Designing a nanobody against initiation factor IF-1

The target is bacterial translation initiation factor IF-1, a small protein that helps the ribosome begin protein synthesis. The binding site spans strands, neighboring loops and a short helical stretch, mixing hydrophobic and polar side chains.

Target sequence: MQDSDVPANGTTNNTGSSKDFLEAEGEIVELLPAATFRVRLQNGHEILGHLSGRMRMHRIRLLPGDKVKVQMTPYDLTKGRIIYRF

Starting nanobody: EVQLQASGGGLVQAGGSLRLSCAASGRITDRSTFAWFRQAPGKEREFVTAIVWIGGITSYTDSVKGRFTISRDNAKNTVYLEMNSLKPEDTAVYYCATLPRPPPPGFRQPEYWDYWGQGTQVTVSS

In silico complex, binder last:
Amino acid sequence: MQDSDVPANGTTNNTGSSKDFLEAEGEIVELLPAATFRVRLQNGHEILGHLSGRMRMHRIRLLPGDKVKVQMTPYDLTKGRIIYRF
Amino acid sequence: EVQLQASGGGLVQAGGSLRLSCAASGRITDRSTFAWFRQAPGKEREFVTAIVWIGGITSYTDSVKGRFTISRDNAKNTVYLEMNSLKPEDTAVYYCATLPRPPPPGFRQPEYWDYWGQGTQVTVSS
């Protein structure tokens, strides 16, 4: 039983609101080192995206022009996790 | 300083669709965030969805993902909620709300929102 771990802002079982997730759709503009990507959202805004663990596990490769969905938190809206390729 | 007018509610059969509108008057900036909340009889007002004006960044409560879509029209200063595959459980008064800034952590709580519109009733019959 692992209920003694209580991170300040981490994921816990059955706590559906420990993080407030946000999502955006965007387009890959540039491939960067360490499987990171520059992603353009609406209104010309760009963020730094990285592949989700699921996408890395499935060996998803992204190219400029690919349409993606990114997940972000309110703590930093300039960075996101790429969670889906359309 | 910001006034919000929600409209588009009504009576619809389960499985049906409605489109709500939230027209904003006053100063809206690229950093503004809009949300829809809803309140069923006897329940607390609950978060449904939000959109950050800049970047089109959104959030949805789990029970509406895949069925509801929030969008904005920059030229009309209007936010829309497209509701599809409606269920009786979606019956509520729907409110739009806004913040003059990006959403803070905890933004799904109603007390973090500065400006509220009057509600529009959505009733979904079985």

All structures here are computed models, and every binding outcome is a prediction drawn from them, not a measurement. Numbering is sequential along each chain rather than following an antibody scheme. The nanobody meets IF-1 mainly through its CDR2 and CDR3 loops. Each variant mutates the current lead, the best nanobody so far, and is compared with it.

Q: In CDR3, Pro105 rests on target Pro74 and Tyr75, and Phe107 on target Asp20, Leu22 and Pro74. What does Pro105Phe + Phe107Tyr do?

A: It ranks better and becomes the current lead. Phe105 additionally reaches target Asp20, and Tyr107 adds a hydrogen bond to the target's Lys19 backbone. Either could explain the gain.

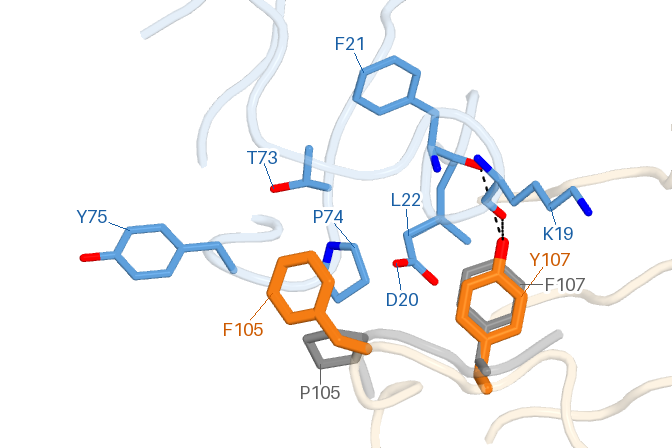
Pro105Phe + Phe107Tyr near target Lys19, Asp20, Pro74 and Tyr75, with old side chains gray, new ones orange and target residues blue. Dashes in these pictures mark polar contacts in a single prediction; the text goes by what most predictions agree on, which may be fewer bonds.

Q: Gly56 in CDR2 only grazes target Glu23, Ala24 and Gln42. How does Gly56Asp fare?

A: The modelled interface improves, and the mutation is kept. Asp56 settles against target Gln42, perhaps supplying contact that glycine cannot.

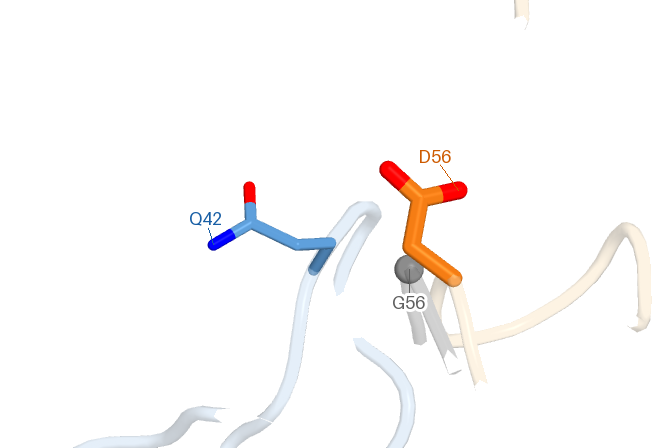
Gly56Asp beside target Gln42.

Q: Asp56 touches target Gln42, while Ile57 sits among target Leu22, Ala24, Leu41, Met72 and Leu77. What about Asp56Gly + Ile57Leu?

A: It ranks far worse. Gly56 undoes the previous gain, and Leu57 misses target Leu41 and Leu77, suggesting that shape matters in this hydrophobic patch.

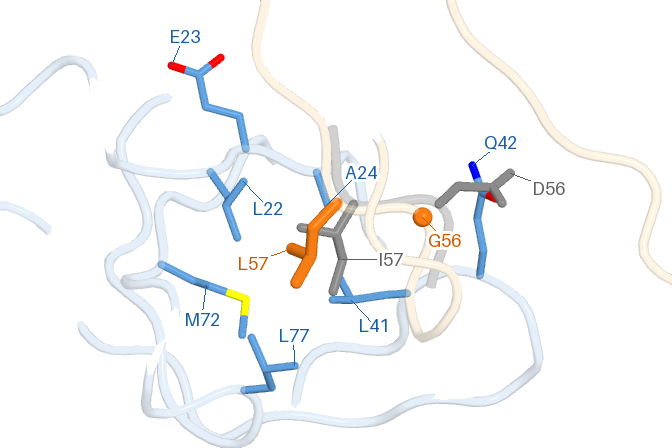
Asp56Gly + Ile57Leu with target Leu22, Leu41, Gln42 and Leu77.

Q: Ile54 in CDR2 contacts target His45, and Arg108 in CDR3 touches target Lys19 and hydrogen-bonds to its backbone. What follows from Ile54Gly + Arg108Ser?

A: A large predicted loss, with no reliable placement on the target. Shortening either side chain could remove needed contact.

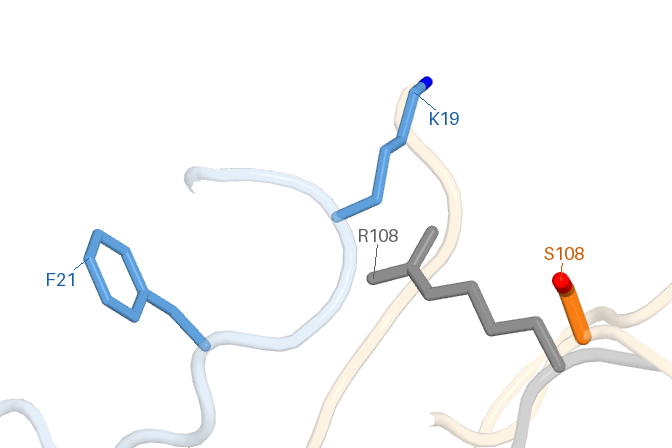
Arg108Ser, overlaid on the earlier pose, near target Lys19 and Phe21.

Q: Thr58 in CDR2 pairs backbone to backbone with target Glu23. What does Thr58Tyr change?

A: It is predicted to boost binding and is carried forward. Tyr58 keeps the pairing, lies against target Glu23 and Ala24, and hydrogen-bonds to target Glu25. Covering more of the strand probably helps.

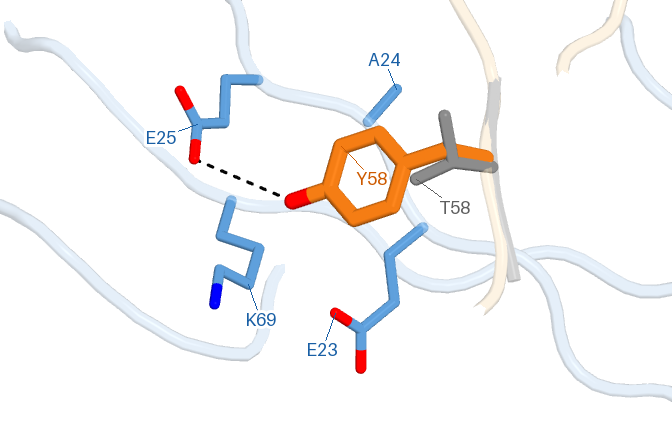
Thr58Tyr with target Glu23, Ala24 and Glu25.

Q: In CDR3, Pro103 touches target Leu22, and Phe105 target Asp20, Thr73, Pro74 and Tyr75. How does Pro103Val + Phe105Arg compare?

A: It is a poorer predicted binder. Val103 shifts to target Pro74, and Arg105 retains only target Tyr75, adding a hydrogen bond there. Lost aromatic packing or loop stiffness may be responsible.

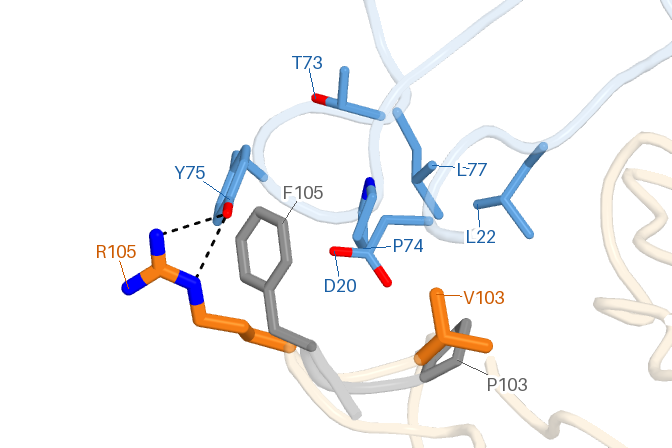
Pro103Val + Phe105Arg with target Leu22, Pro74 and Tyr75.

Q: Ile54 meets target His45, Ile57 the hydrophobic patch, and Tyr58 target Glu23 through Glu25. What happens with Ile54Arg + Ile57Trp + Tyr58Phe?

A: The variant ranks far worse, and its position is uncertain. Tryptophan may overfill the patch, but its effect is not isolated.

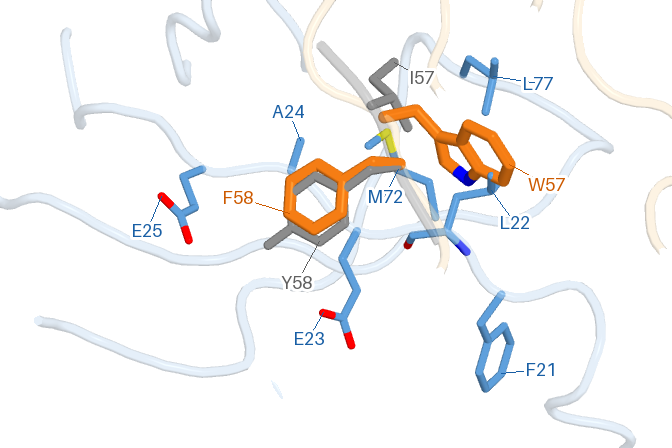
Ile57Trp + Tyr58Phe, overlaid on the earlier pose, near target Leu22, Glu25 and Met72.

Q: Asp56 lies against target Gln42, and Pro103 against target Leu22. What about Asp56Tyr + Pro103Leu?

A: Predicted binding drops sharply, and no dependable complex emerges. Added bulk in either loop could be the cause.

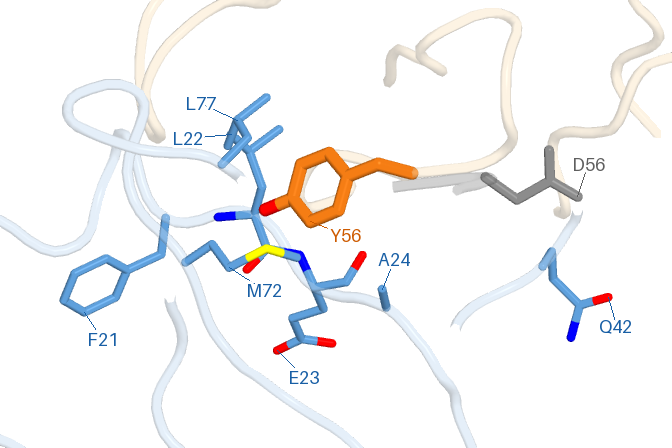
Asp56Tyr, overlaid on the earlier pose, near target Glu23 and Gln42.

Q: What does Asp56Leu alone do at that contact with target Gln42?

A: It ranks far worse and cannot be placed reliably. Leucine is roughly aspartate's shape, so polarity or charge probably matters here.

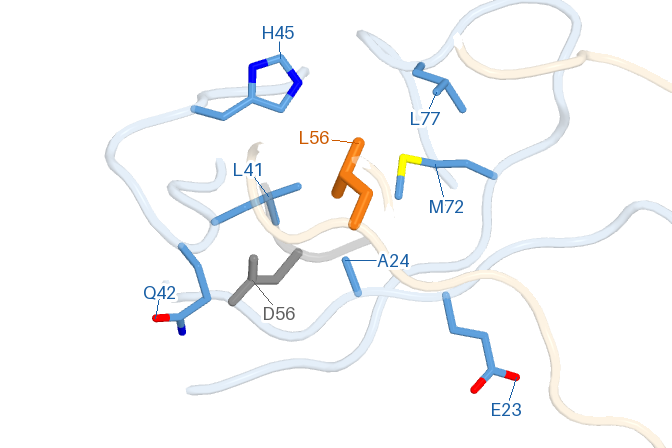
Asp56Leu, overlaid on the earlier pose, near target Leu41 and Gln42.

Q: Ile57 fills the hydrophobic patch, Pro104 skims target Pro74, and Tyr107 hydrogen-bonds to the target's Phe21 backbone. How does Ile57Val + Pro104Gln + Tyr107Phe fare?

A: The modelled interface deteriorates greatly. Val57 falls short of target Leu41 and Leu77, Phe107 keeps its packing without the hydrogen bond, and Gln104 stays peripheral. The missing methyl and hydroxyl groups are both plausible causes.

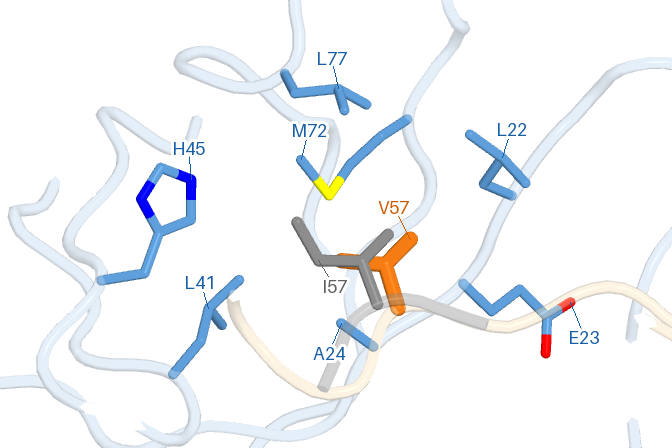
Ile57Val with target Leu22, Leu41, Met72 and Leu77.

Q: Ser59 in CDR2 brushes target Phe21 and Leu22, Pro103 touches target Leu22, and Gly106's backbone hydrogen-bonds to target Asp20. What comes of Ser59Leu + Pro103Asp + Gly106Asn?

A: A much poorer predicted binder, without a trustworthy pose. Crowding, or charge beside a hydrophobic residue, might explain it.

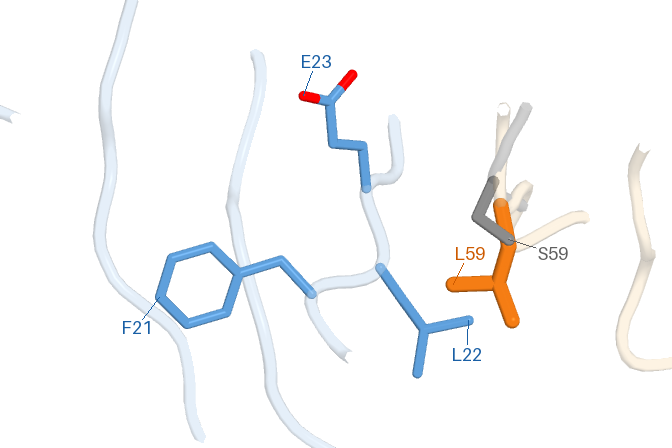
Ser59Leu, overlaid on the earlier pose, near target Phe21 and Leu22.

Q: Asp56 contacts target Gln42, Pro104 skims target Pro74, and Arg108 hydrogen-bonds to the target's Lys19 backbone. What about Asp56Gln + Pro104Ile + Arg108Thr?

A: It ranks far worse. The model is too uncertain to show which mutation is responsible.

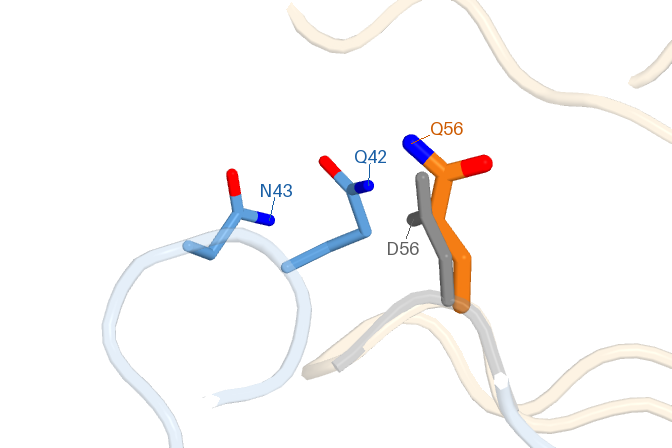
Asp56Gln with target Gln42 and Asn43.

Q: How does Asp56Pro fare in that spot against target Gln42?

A: It is predicted to diminish binding greatly. Pro56 still touches that residue, but Trp53 and framework Arg72 lose hydrogen bonds to target Asn43 while Gly55 gains one, and Ile57 leaves target Ala24. Proline may distort CDR2.

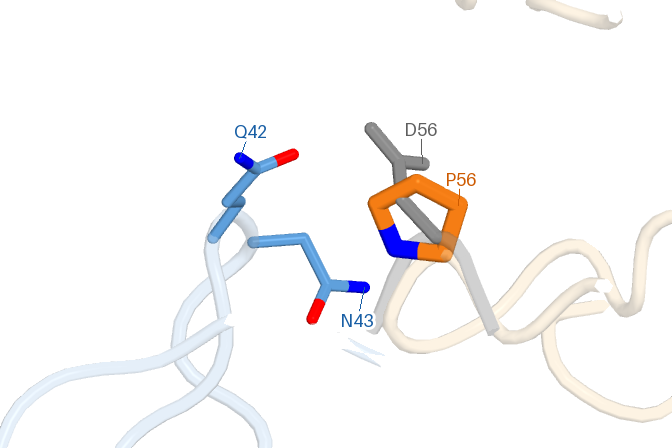
Asp56Pro with target Gln42 and Asn43.

Q: Trp53 in CDR2 hydrogen-bonds through its backbone to target Asn43. What does Trp53Leu do?

A: It ranks better and becomes the current lead. Leu53 makes the same bond, so the contacts do not explain the gain.

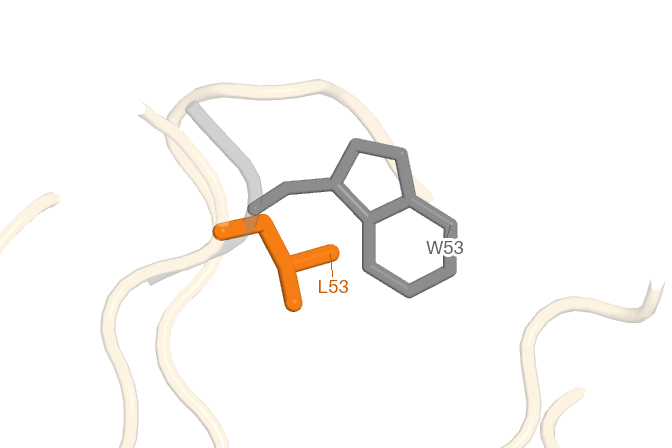
Trp53Leu, with no target residue near enough to draw.

Q: Ser59 now rests against target Leu22. What follows from Ser59Ile?

A: A large predicted loss, leaving the pose unresolved. A branched, nonpolar side chain may fit poorly beside the target's backbone.

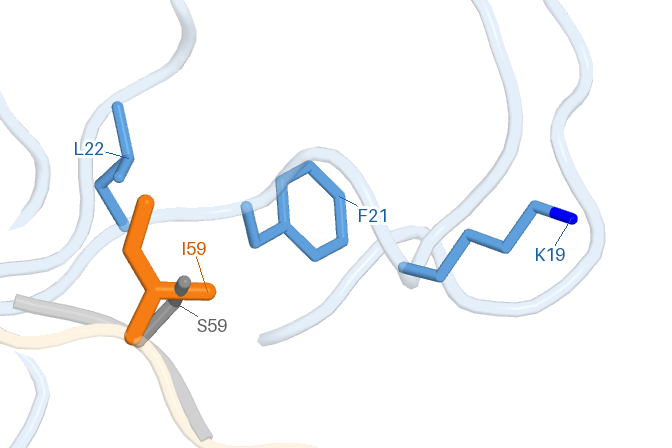
Ser59Ile, overlaid on the earlier pose, near target Lys19, Phe21 and Leu22.

Q: Tyr58 covers target Glu23 and Ala24 and hydrogen-bonds to target Glu25. How does Tyr58Phe compare?

A: It ranks about the same, and the current lead keeps tyrosine. Phe58 preserves the packing and backbone pairing without the bond to target Glu25, suggesting that the ring matters more than the hydroxyl.

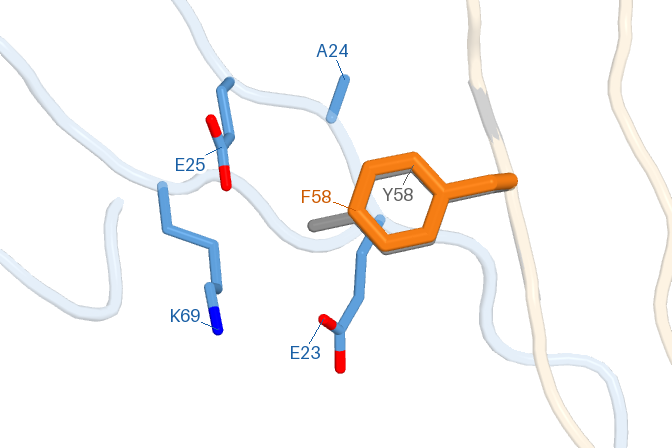
Tyr58Phe with target Glu23, Ala24 and Glu25.

Q: Ser59 touches target Leu22, while in CDR3 Leu99 has no lasting contact and Pro102 grazes target Leu77. What does Ser59Asn + Leu99Met + Pro102His do?

A: The modelled interface improves, and all three mutations are kept. Asn59 hydrogen-bonds to the target backbone at Lys19 and Phe21, His102 leans on target Leu77, and Met99 stays unengaged. Framework Asp62 gains a salt bridge to target Lys19, though Tyr107 loses its bonds to target Lys19 and Phe21. The new polar contacts may help, but no single mutation can be credited.

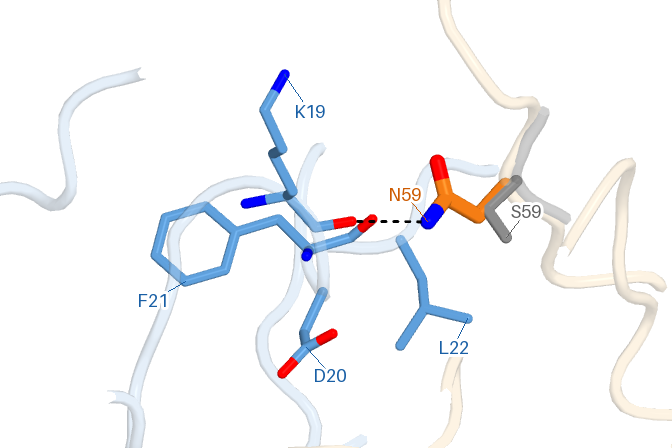
Ser59Asn with target Lys19 through Leu22.

Q: Tyr107 lies against target Asp20, Leu22 and Pro74 and now hydrogen-bonds to that Asp20's backbone. What about Tyr107Asp?

A: It is a far poorer predicted binder, with no convincing placement. A short carboxylate probably sacrifices ring packing and may repel target Asp20.

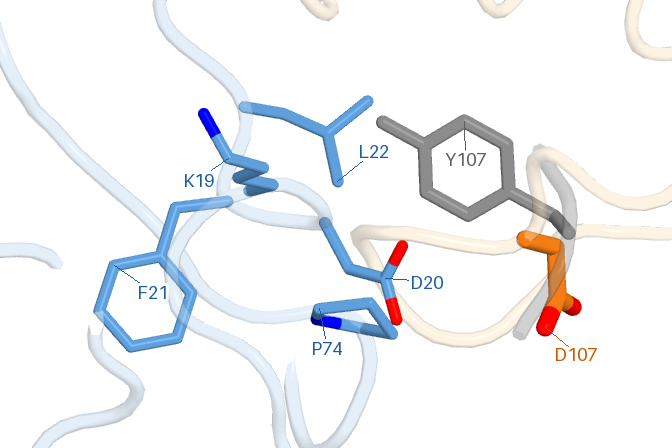
Tyr107Asp, overlaid on the earlier pose, near target Asp20, Leu22 and Pro74.

Q: Gly106's backbone hydrogen-bonds to target Asp20. How does Gly106Ile fare?

A: It ranks far worse. Ile106 holds no steady contact, Asn59 loses its bond to target Phe21, and Asp62's salt bridge disappears. The loop may need glycine's small size or backbone freedom.

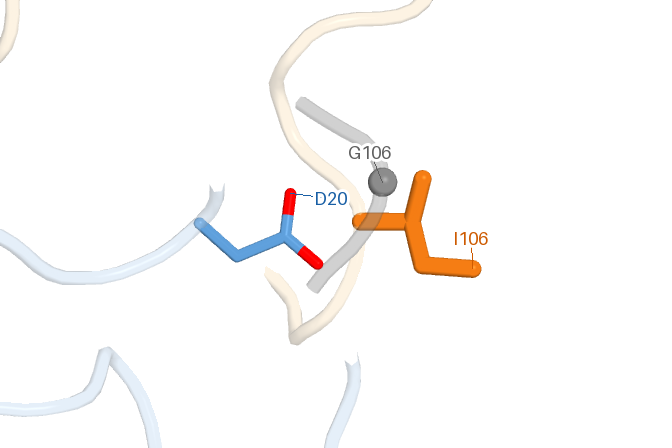
Gly106Ile beside target Asp20.

The best design overall carries Trp53Leu + Gly56Asp + Thr58Tyr + Ser59Asn + Leu99Met + Pro102His + Pro105Phe + Phe107Tyr. It ranks far better than the start, and its interface is modelled with confidence.

Final nanobody: EVQLQASGGGLVQAGGSLRLSCAASGRITDRSTFAWFRQAPGKEREFVTAIVLIGDIYNYTDSVKGRFTISRDNAKNTVYLEMNSLKPEDTAVYYCATMPRHPPFGYRQPEYWDYWGQGTQVTVSS

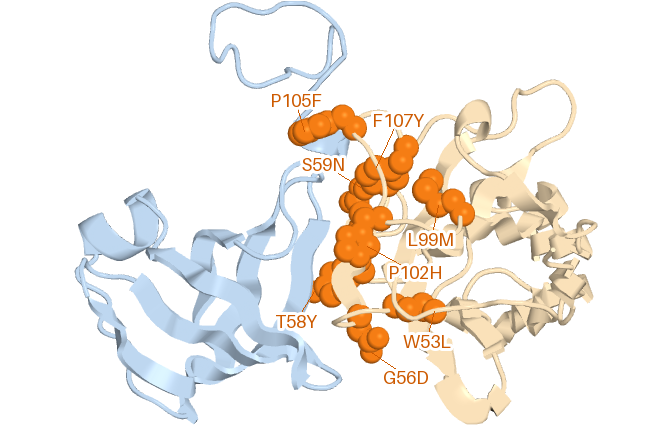
The final complex, with the target pale blue, the nanobody pale orange and side chains changed from the start as orange spheres.

What does this target want from a binder? In CDR2, the predictions favor Ile57 on the hydrophobic patch formed by target Leu22, Ala24, Leu41, Met72 and Leu77. Around it they favor Asp56 beside target Gln42 and Asn43, an aromatic ring at 58 over the paired strand, and a small polar residue at 59. Leucine is preferred to tryptophan at 53, for unclear reasons.

In CDR3, the favored designs place aromatic rings at 105 and 107 against target Asp20 and Pro74, with glycine between them. They also retain Pro103, Arg108 and CDR2's Ile54, although the evidence for these, as for positions 57 and 105, comes only from combined mutations. The predictions argue most directly against leucine or proline at 56, isoleucine at 59 or 106, and aspartate at 107.